# Side-chain swaps in a minibinder against a DUF669 protein

The target is a DUF669 domain-containing protein from Thermoactinomyces, possibly a single domain of it.

Target sequence: MGLKEYFAQFDEQFIKAEVTEVKRGPLPDGEYKVQVEAFTMARSRKGNPQLQWELQIIDGEYKGRTINKYNGFDTPEKLGYLKVDLLKAGLKITKLSDLADKMGDMFGKKLLITVKQNGDYRNVYIEKELDESNQVEQTIDFKEDDLPF

Starting binder: MTRKELMEMIEEVRKLVEIRAKKKGYSDREAYLAFRMNVKNLVYGYDTGDKEFAESVLRGFRDKVLN

Folding the sequences together gives this model.
């Protein structure tokens, strides 16, 4: 696939896109309300498969900032972290193989997260799904359809 | 999977996003993000030679949109 052909797939959306301005500088440790903009497969720097969360802050001083979070799953410990993260984000699966056709269910979920800088790493902890508190009247229908898709 | 197959899957995603956006009342930004996320996963399948993953992603999205 040539790069021009790849970019052309986004032309309509690019033309319609609004310019987004965000506050820059270091992101302080603390809690943030975010919305999941993407949940995708990626590779680590060593080439290992991992899951990537792209999270956008939706209120407050840093609204519009994007935060990346990653889960590896090549060890039992990493699988445990992934399992907790999926549960706290409200994704109900019993086996990891079910995730492949539910990747899109994460889109648009609103989450409370904690950001904590630890040396060279920014740790991102998912605390809970927010849609349960503010969209209760849609929760039954929204859970059948989990994402704004 | 072939480059042609990838482009066909991407085009199907584009059409599915259009349908979903009308049903859900997506803003232009939400439609773009939905499209982008699905395309990123399809491209991962293409780049890694994992056609089954790409097919599962597309099937899951298609089922969500049409059913």
């Amino acid at each position: 696939m040539g790069l021009k052909e790849y970019f052309a797939q986004f032309d309509e959306q690019f033309i319609k896109a609004e310019v987004t301005e965000v506050k820059r500088g270091p992101l302080p440790d603390g809690e943030y309300k975010v919305q999941v903009e993407a949940f995708t497969m990626a590779r680590s720097r060593k080439g290992n498969p991992q899951l990537q969360w792209e999270l956008q802050i939706i209120d407050g001083e840093y609204k519009g900032r994007t935060i990346n979070k990653y889960n590896g799953f090549d060890t039992p410990e990493k699988l445990g972290y992934l399992k907790v993260d999926l549960l706290k984000a409200g994704l109900k699966i019993t086996k990891l193989s079910d995730l492949a056709d539910k990747m899109g269910d994460m889109f648009g979920k609103k989450l409370l997260i904690t950001v904590k800088q630890n040396g060279d790493y920014r740790n991102v902890y998912i605390e809970k799904e927010l849609d349960e508190s503010n969209q209760v009247e849609q929760t039954i229908d929204f859970k059948e359809d989990d994402l704004p898709f | 999977m072939t480059r042609k197959e990838l482009m066909e899957m991407i085009e199907e995603v584009r059409k599915l996003v259009e349908i979903r956006a009308k049903k859900k009342g997506y803003s232009d930004r939400e439609a773009y993000l939905a499209f982008r996320m699905n395309v990123k996963n399809l491209v991962y399948g293409y780049d890694t030679g994992d056609k089954e993953f790409a097919e599962s992603v597309l099937r899951g999205f298609r089922d969500k949109v049409l059913n």

All structures and outcomes here are computed, and none has been tested by experiment.

## Round 1

Together, p.Arg20Asn and p.Phe53Arg are predicted to destabilize the complex severely. Binder Arg20 hydrogen-bonds to the backbone of target Phe149, while binder Phe53 rests against target Met41 and Ala100. The variant cannot be placed reliably, perhaps because asparagine is too short or arginine brings charge to a nonpolar patch. The starting design remains the baseline.

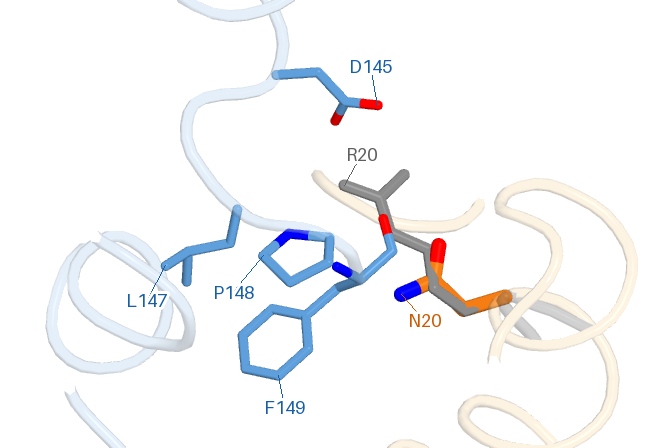
Binder p.Arg20Asn overlaid on the baseline pose near target Pro148 and Phe149, with the old side chain gray, the new orange and target residues blue. The close-ups each come from a single predicted structure, whose polar contacts are dashed; the text counts only contacts that most of the models share.

## Round 2

The swaps p.Arg20Glu, p.Asp47His and p.Ser56Phe come out behind in the prediction and are dropped. Binder positions 47 and 56 keep their neighbors, target Arg43 (only grazed) and Ala100, but position 20 loses target Phe149. The binder shifts, and its Lys64 gives up a salt bridge to target Asp105 while gaining a hydrogen bond to the Gly104 backbone, possibly a poor exchange.

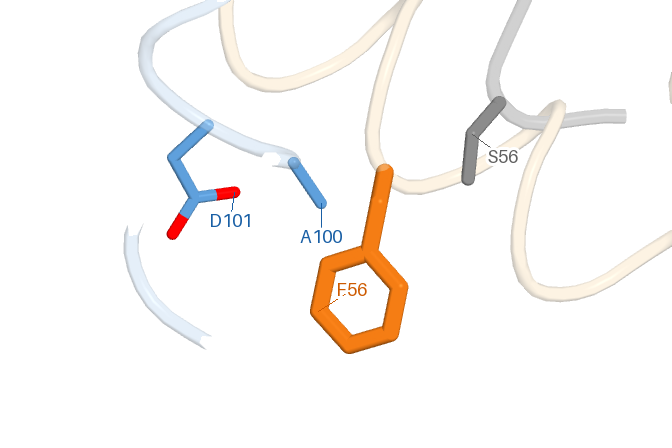
Binder p.Ser56Phe beside target Ala100 and Asp101.

## Round 3

With p.Met37Arg, p.Asp47Trp and p.Lys64Phe, the binder is far less likely to bind, by the model. Its Met37 lies among target Ala38, Phe39, Phe107 and Phe149, where burying a charge is probably costly. Phenylalanine also cannot form the salt bridge of binder Lys64. No dependable pose emerges to separate these effects.

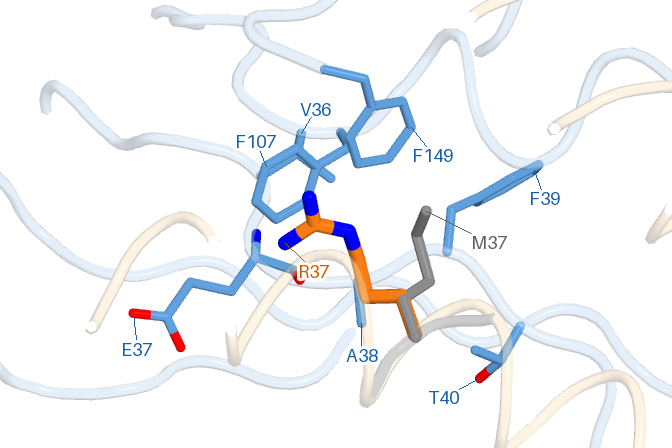
Binder p.Met37Arg overlaid on the baseline pose among target Ala38, Phe39, Phe107 and Phe149.

## Round 4

Pairing p.Ala34Arg with p.Arg36Met gives a predicted loss. Binder Ala34 touches target Phe107 and Phe149, and binder Arg36 forms a salt bridge with target Glu54. The new pose is uncertain, but the swaps plausibly add charge beside aromatic rings while removing it from an ion pair.

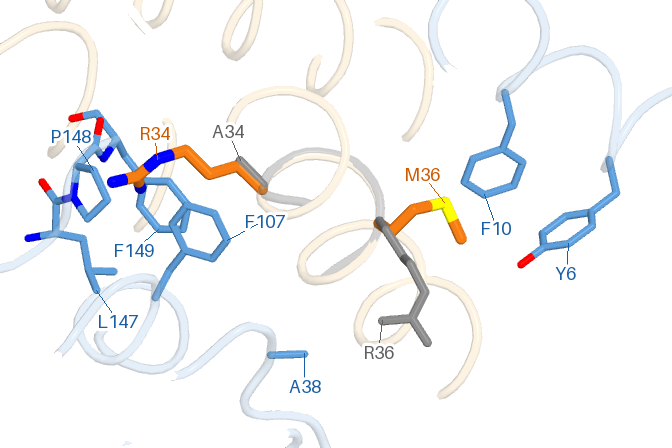
Binder p.Ala34Arg and p.Arg36Met overlaid on the baseline pose near target Phe107 and Phe149.

## Round 5

The swaps p.Met7Leu and p.Lys24Asp are predicted to stabilize the complex, and both enter the baseline. In the binder's first helix, Met7 touches target Met1 and Lys24 brushes target Asp145. Neither replacement keeps a lasting contact, and the binder shifts position. These contacts do not explain the gain.

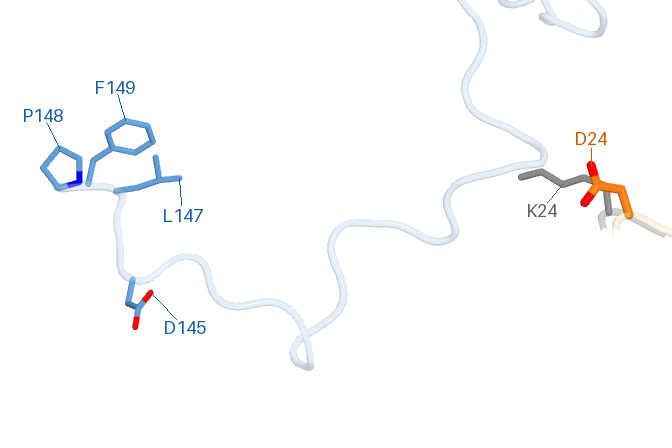
Binder p.Lys24Asp near target Asp145, Leu147 and Phe149.

## Round 6

Combining p.Arg20Tyr, p.Ala34Leu and p.Lys64Leu yields a predicted gain, and all three are kept. Binder position 20 now has no persistent target contact with either side chain. Binder Leu34 meets target Phe107, as alanine did, but offers more nonpolar surface. Binder Leu64 trades the salt bridge for packing against target Gly104 and Asp105, and binder Met37 also reaches Gly104. A snugger fit may be responsible, though no single swap can take the credit.

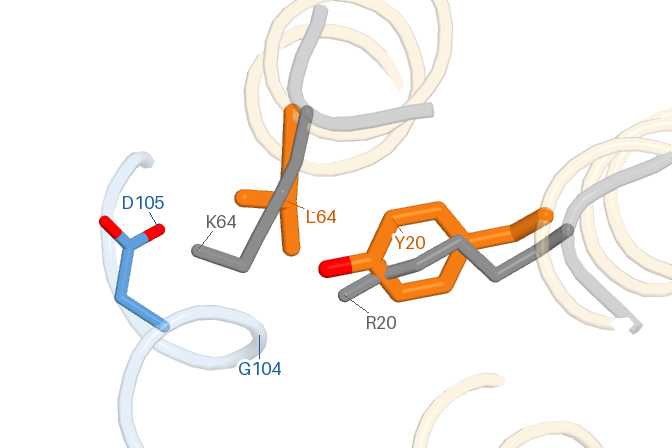
Binder p.Lys64Leu and p.Arg20Tyr, with target Gly104 and Asp105.

## Round 7

The set p.Arg29Met, p.Leu33Asp and p.Leu64Ala is predicted to be very harmful. Target Glu37 forms a salt bridge with binder Arg29 and, along with target Phe107, supports binder Leu33. Removing the positive partner and adding an acid could repel Glu37, while alanine offers target Gly104 and Asp105 less surface. The model settles on no pose.

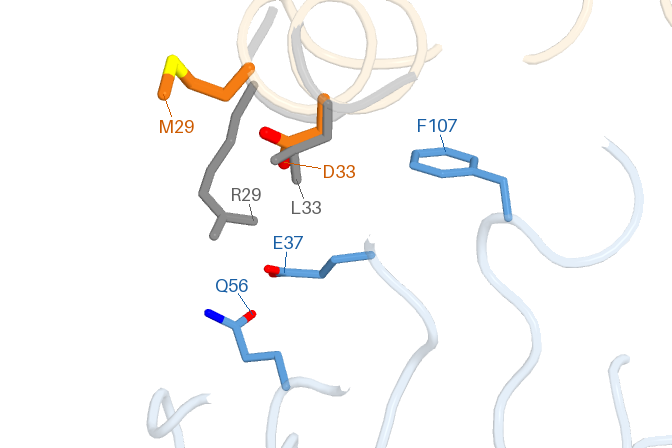
Binder p.Leu33Asp and p.Arg29Met overlaid on the baseline pose near target Glu37 and Phe107.

## Round 8

A large predicted loss follows p.Phe53Asp and p.Gly60Val, both in the binder's third helix. Aspartate seems ill suited to replace the ring against target Met41 and Ala100. Binder Gly60 just skims target Asp101, so branched valine might crowd it. With the placement unresolved, either could be responsible.

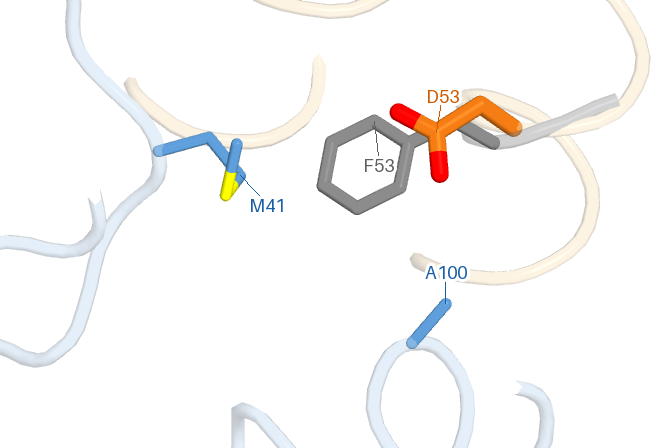
Binder p.Phe53Asp overlaid on the baseline pose beside target Met41 and Ala100.

## Round 9

The variant with p.Arg29Ala, p.Leu34Met and p.Leu64Gly falls far behind in the prediction. Binder Met34 still meets target Phe107, but Ala29 loses the salt bridge to target Glu37, and Gly64 leaves target Gly104 and Asp105. Binder Tyr26 also parts from Phe107. These lost contacts probably explain the decline, and glycine may loosen the helix too.

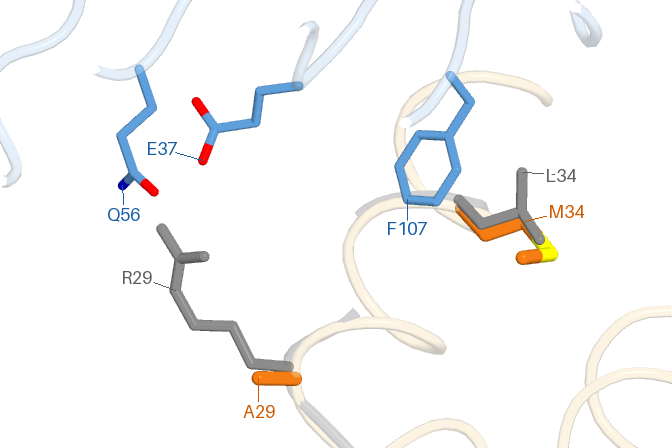
Binder p.Arg29Ala and p.Leu34Met near target Glu37, Gln56 and Phe107.

## Round 10

Together, p.Glu30Tyr, p.Arg36Lys and p.Phe53Ile make binding much less likely, by the model, and leave the pose in doubt. Binder Glu30 only grazes target Phe107, and tyrosine adds bulk there. Lysine preserves the charge that pairs with target Glu54, and isoleucine keeps a nonpolar group for target Met41 and Ala100, so shape may matter as well as chemical class.

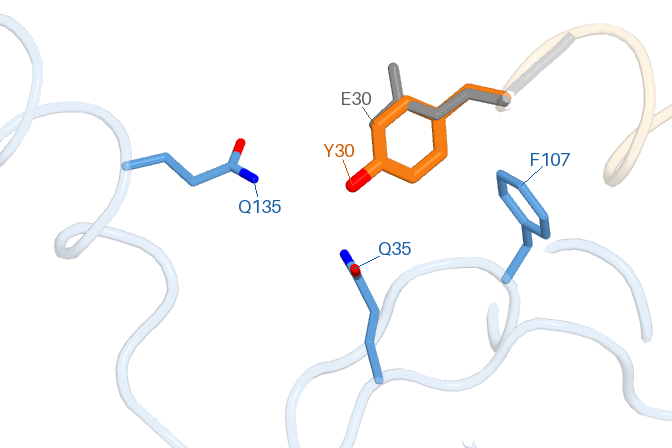
Binder p.Glu30Tyr overlaid on the baseline pose near target Gln35, Phe107 and Gln135.

## Round 11

The swaps p.Asp24Lys and p.Phe35Ser come out ahead in the prediction and join the baseline, restoring the original lysine. Neither binder position contacts the target consistently before or after, and binder Leu64 loses its contact with target Gly104. Removing an exposed aromatic ring might help, but the interface offers no explanation.

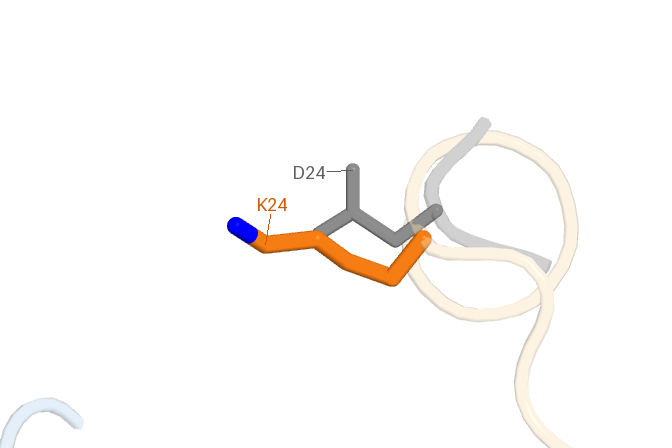
Binder p.Asp24Lys, with no target residue close enough to draw.

## Round 12

Introducing p.Leu34Phe and p.Asn41Tyr is predicted to destabilize the complex greatly. Binder Asn41 touches target Thr40 and hydrogen-bonds to the backbone of target Phe39 and Met41, an arrangement tyrosine is unlikely to reproduce. A ring at binder position 34 may also crowd target Phe107. No trustworthy pose is available to check either idea.

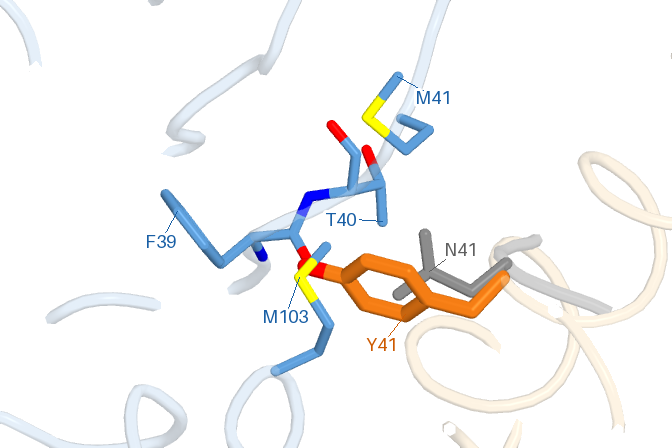
Binder p.Asn41Tyr overlaid on the baseline pose near target Phe39, Thr40 and Met41.

## Round 13

With p.Met37Phe, p.Tyr44Ile and p.Arg59Asp comes a steep predicted loss, and an undetermined pose. Flexible binder Met37 fits among target Ala38, Phe39, Gly104 and Phe107, where a rigid ring may not. Isoleucine removes the binder's flat surface against target Met41 and Ala42. Aspartate replaces the salt-bridge partner of target Asp101 with a like charge.

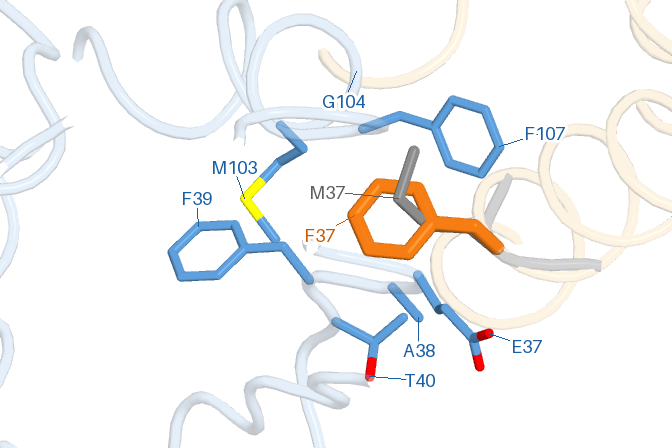
Binder p.Met37Phe overlaid on the baseline pose among target Ala38, Phe39, Gly104 and Phe107.

## Round 14

The pair p.Leu34Tyr and p.Tyr44Val is predicted to be strongly harmful. Tyrosine may be too bulky beside target Phe107, and valine too short to cover target Met41 and Ala42. Both readings agree with rounds 12 and 13, although this variant also lacks a reliable placement.

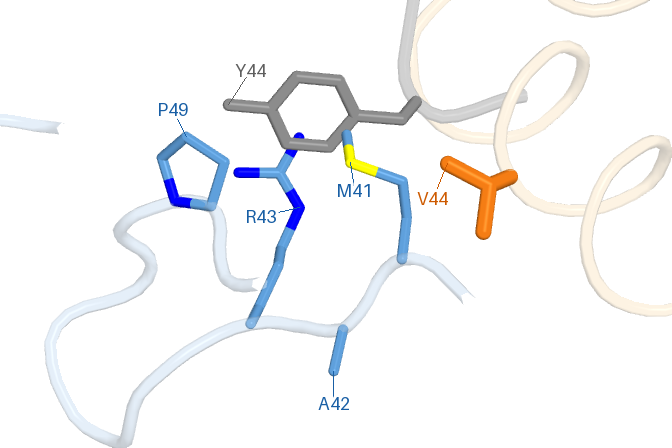
Binder p.Tyr44Val near target Met41, Ala42, Arg43 and Pro49.

## Round 15

Carrying p.Leu33Val and p.Phe53Lys, the binder lands far behind in the prediction, without a well-defined pose. Valine shortens the side chain that meets target Glu37 and Phe107, and lysine brings charge to target Met41 and Ala100. Every replacement of binder Phe53 has fared poorly, though always alongside other swaps.

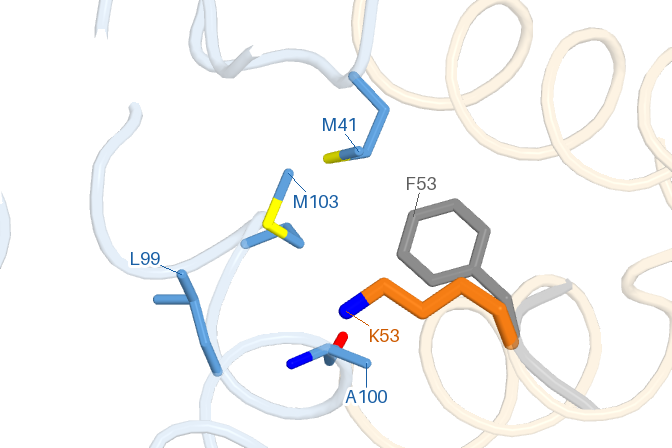
Binder p.Phe53Lys overlaid on the baseline pose near target Met41, Ala100 and Met103.

## Round 16

The swaps p.Arg29Ser and p.Met37Val leave the binder far less likely to bind, by the model. Serine cannot form the salt bridge to target Glu37, and valine probably lacks methionine's reach toward target Phe39 and Phe107. The pose is again uncertain, and the baseline stands.

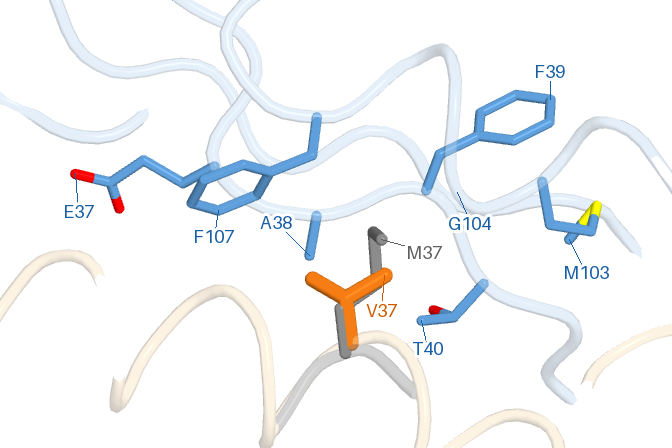
Binder p.Met37Val overlaid on the baseline pose among target Ala38, Phe39, Gly104 and Phe107.

## What the predictions favor

The best design comes from round 11 and carries p.Met7Leu, p.Arg20Tyr, p.Ala34Leu, p.Phe35Ser and p.Lys64Leu. It comes out far ahead of the start in the prediction, with a confidently modelled interface.

Final binder: MTRKELLEMIEEVRKLVEIYAKKKGYSDREAYLLSRMNVKNLVYGYDTGDKEFAESVLRGFRDLVLN

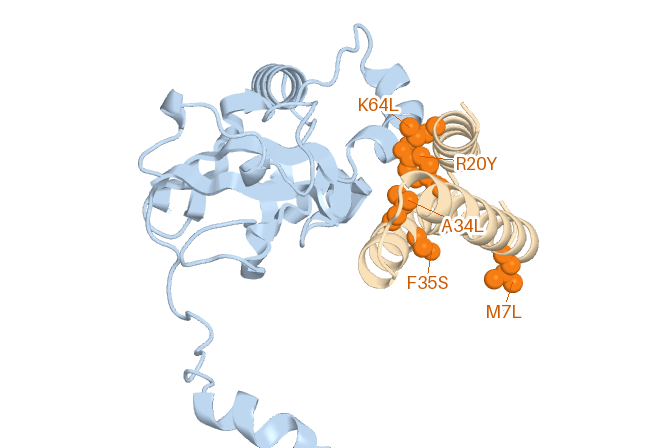
The whole final complex, with the target pale blue, the binder pale orange and side chains that differ from the start as orange spheres.

The binder's second helix carries most of the interface. The predictions favor leucines at binder positions 33 and 34 and flexible Met37, which join Tyr26 around target Phe107. They favor binder Asn41 for hydrogen bonds to the target's strand backbone, aromatic Tyr44 and Phe53 around target Met41, and Leu64 against target Asp105. Positive side chains complement the target's acids: binder Arg29 pairs with Glu37, Arg36 and Lys40 with Glu54, and Arg59 with Asp101.

Because swaps always come in groups, individual preferences remain inferences. The predictions argue against charges at binder positions 33, 34, 37 and 53, rings at 34, 37 and 41, smaller side chains at 33, 37, 44 and 64, and loss of the arginines that face the target's acids.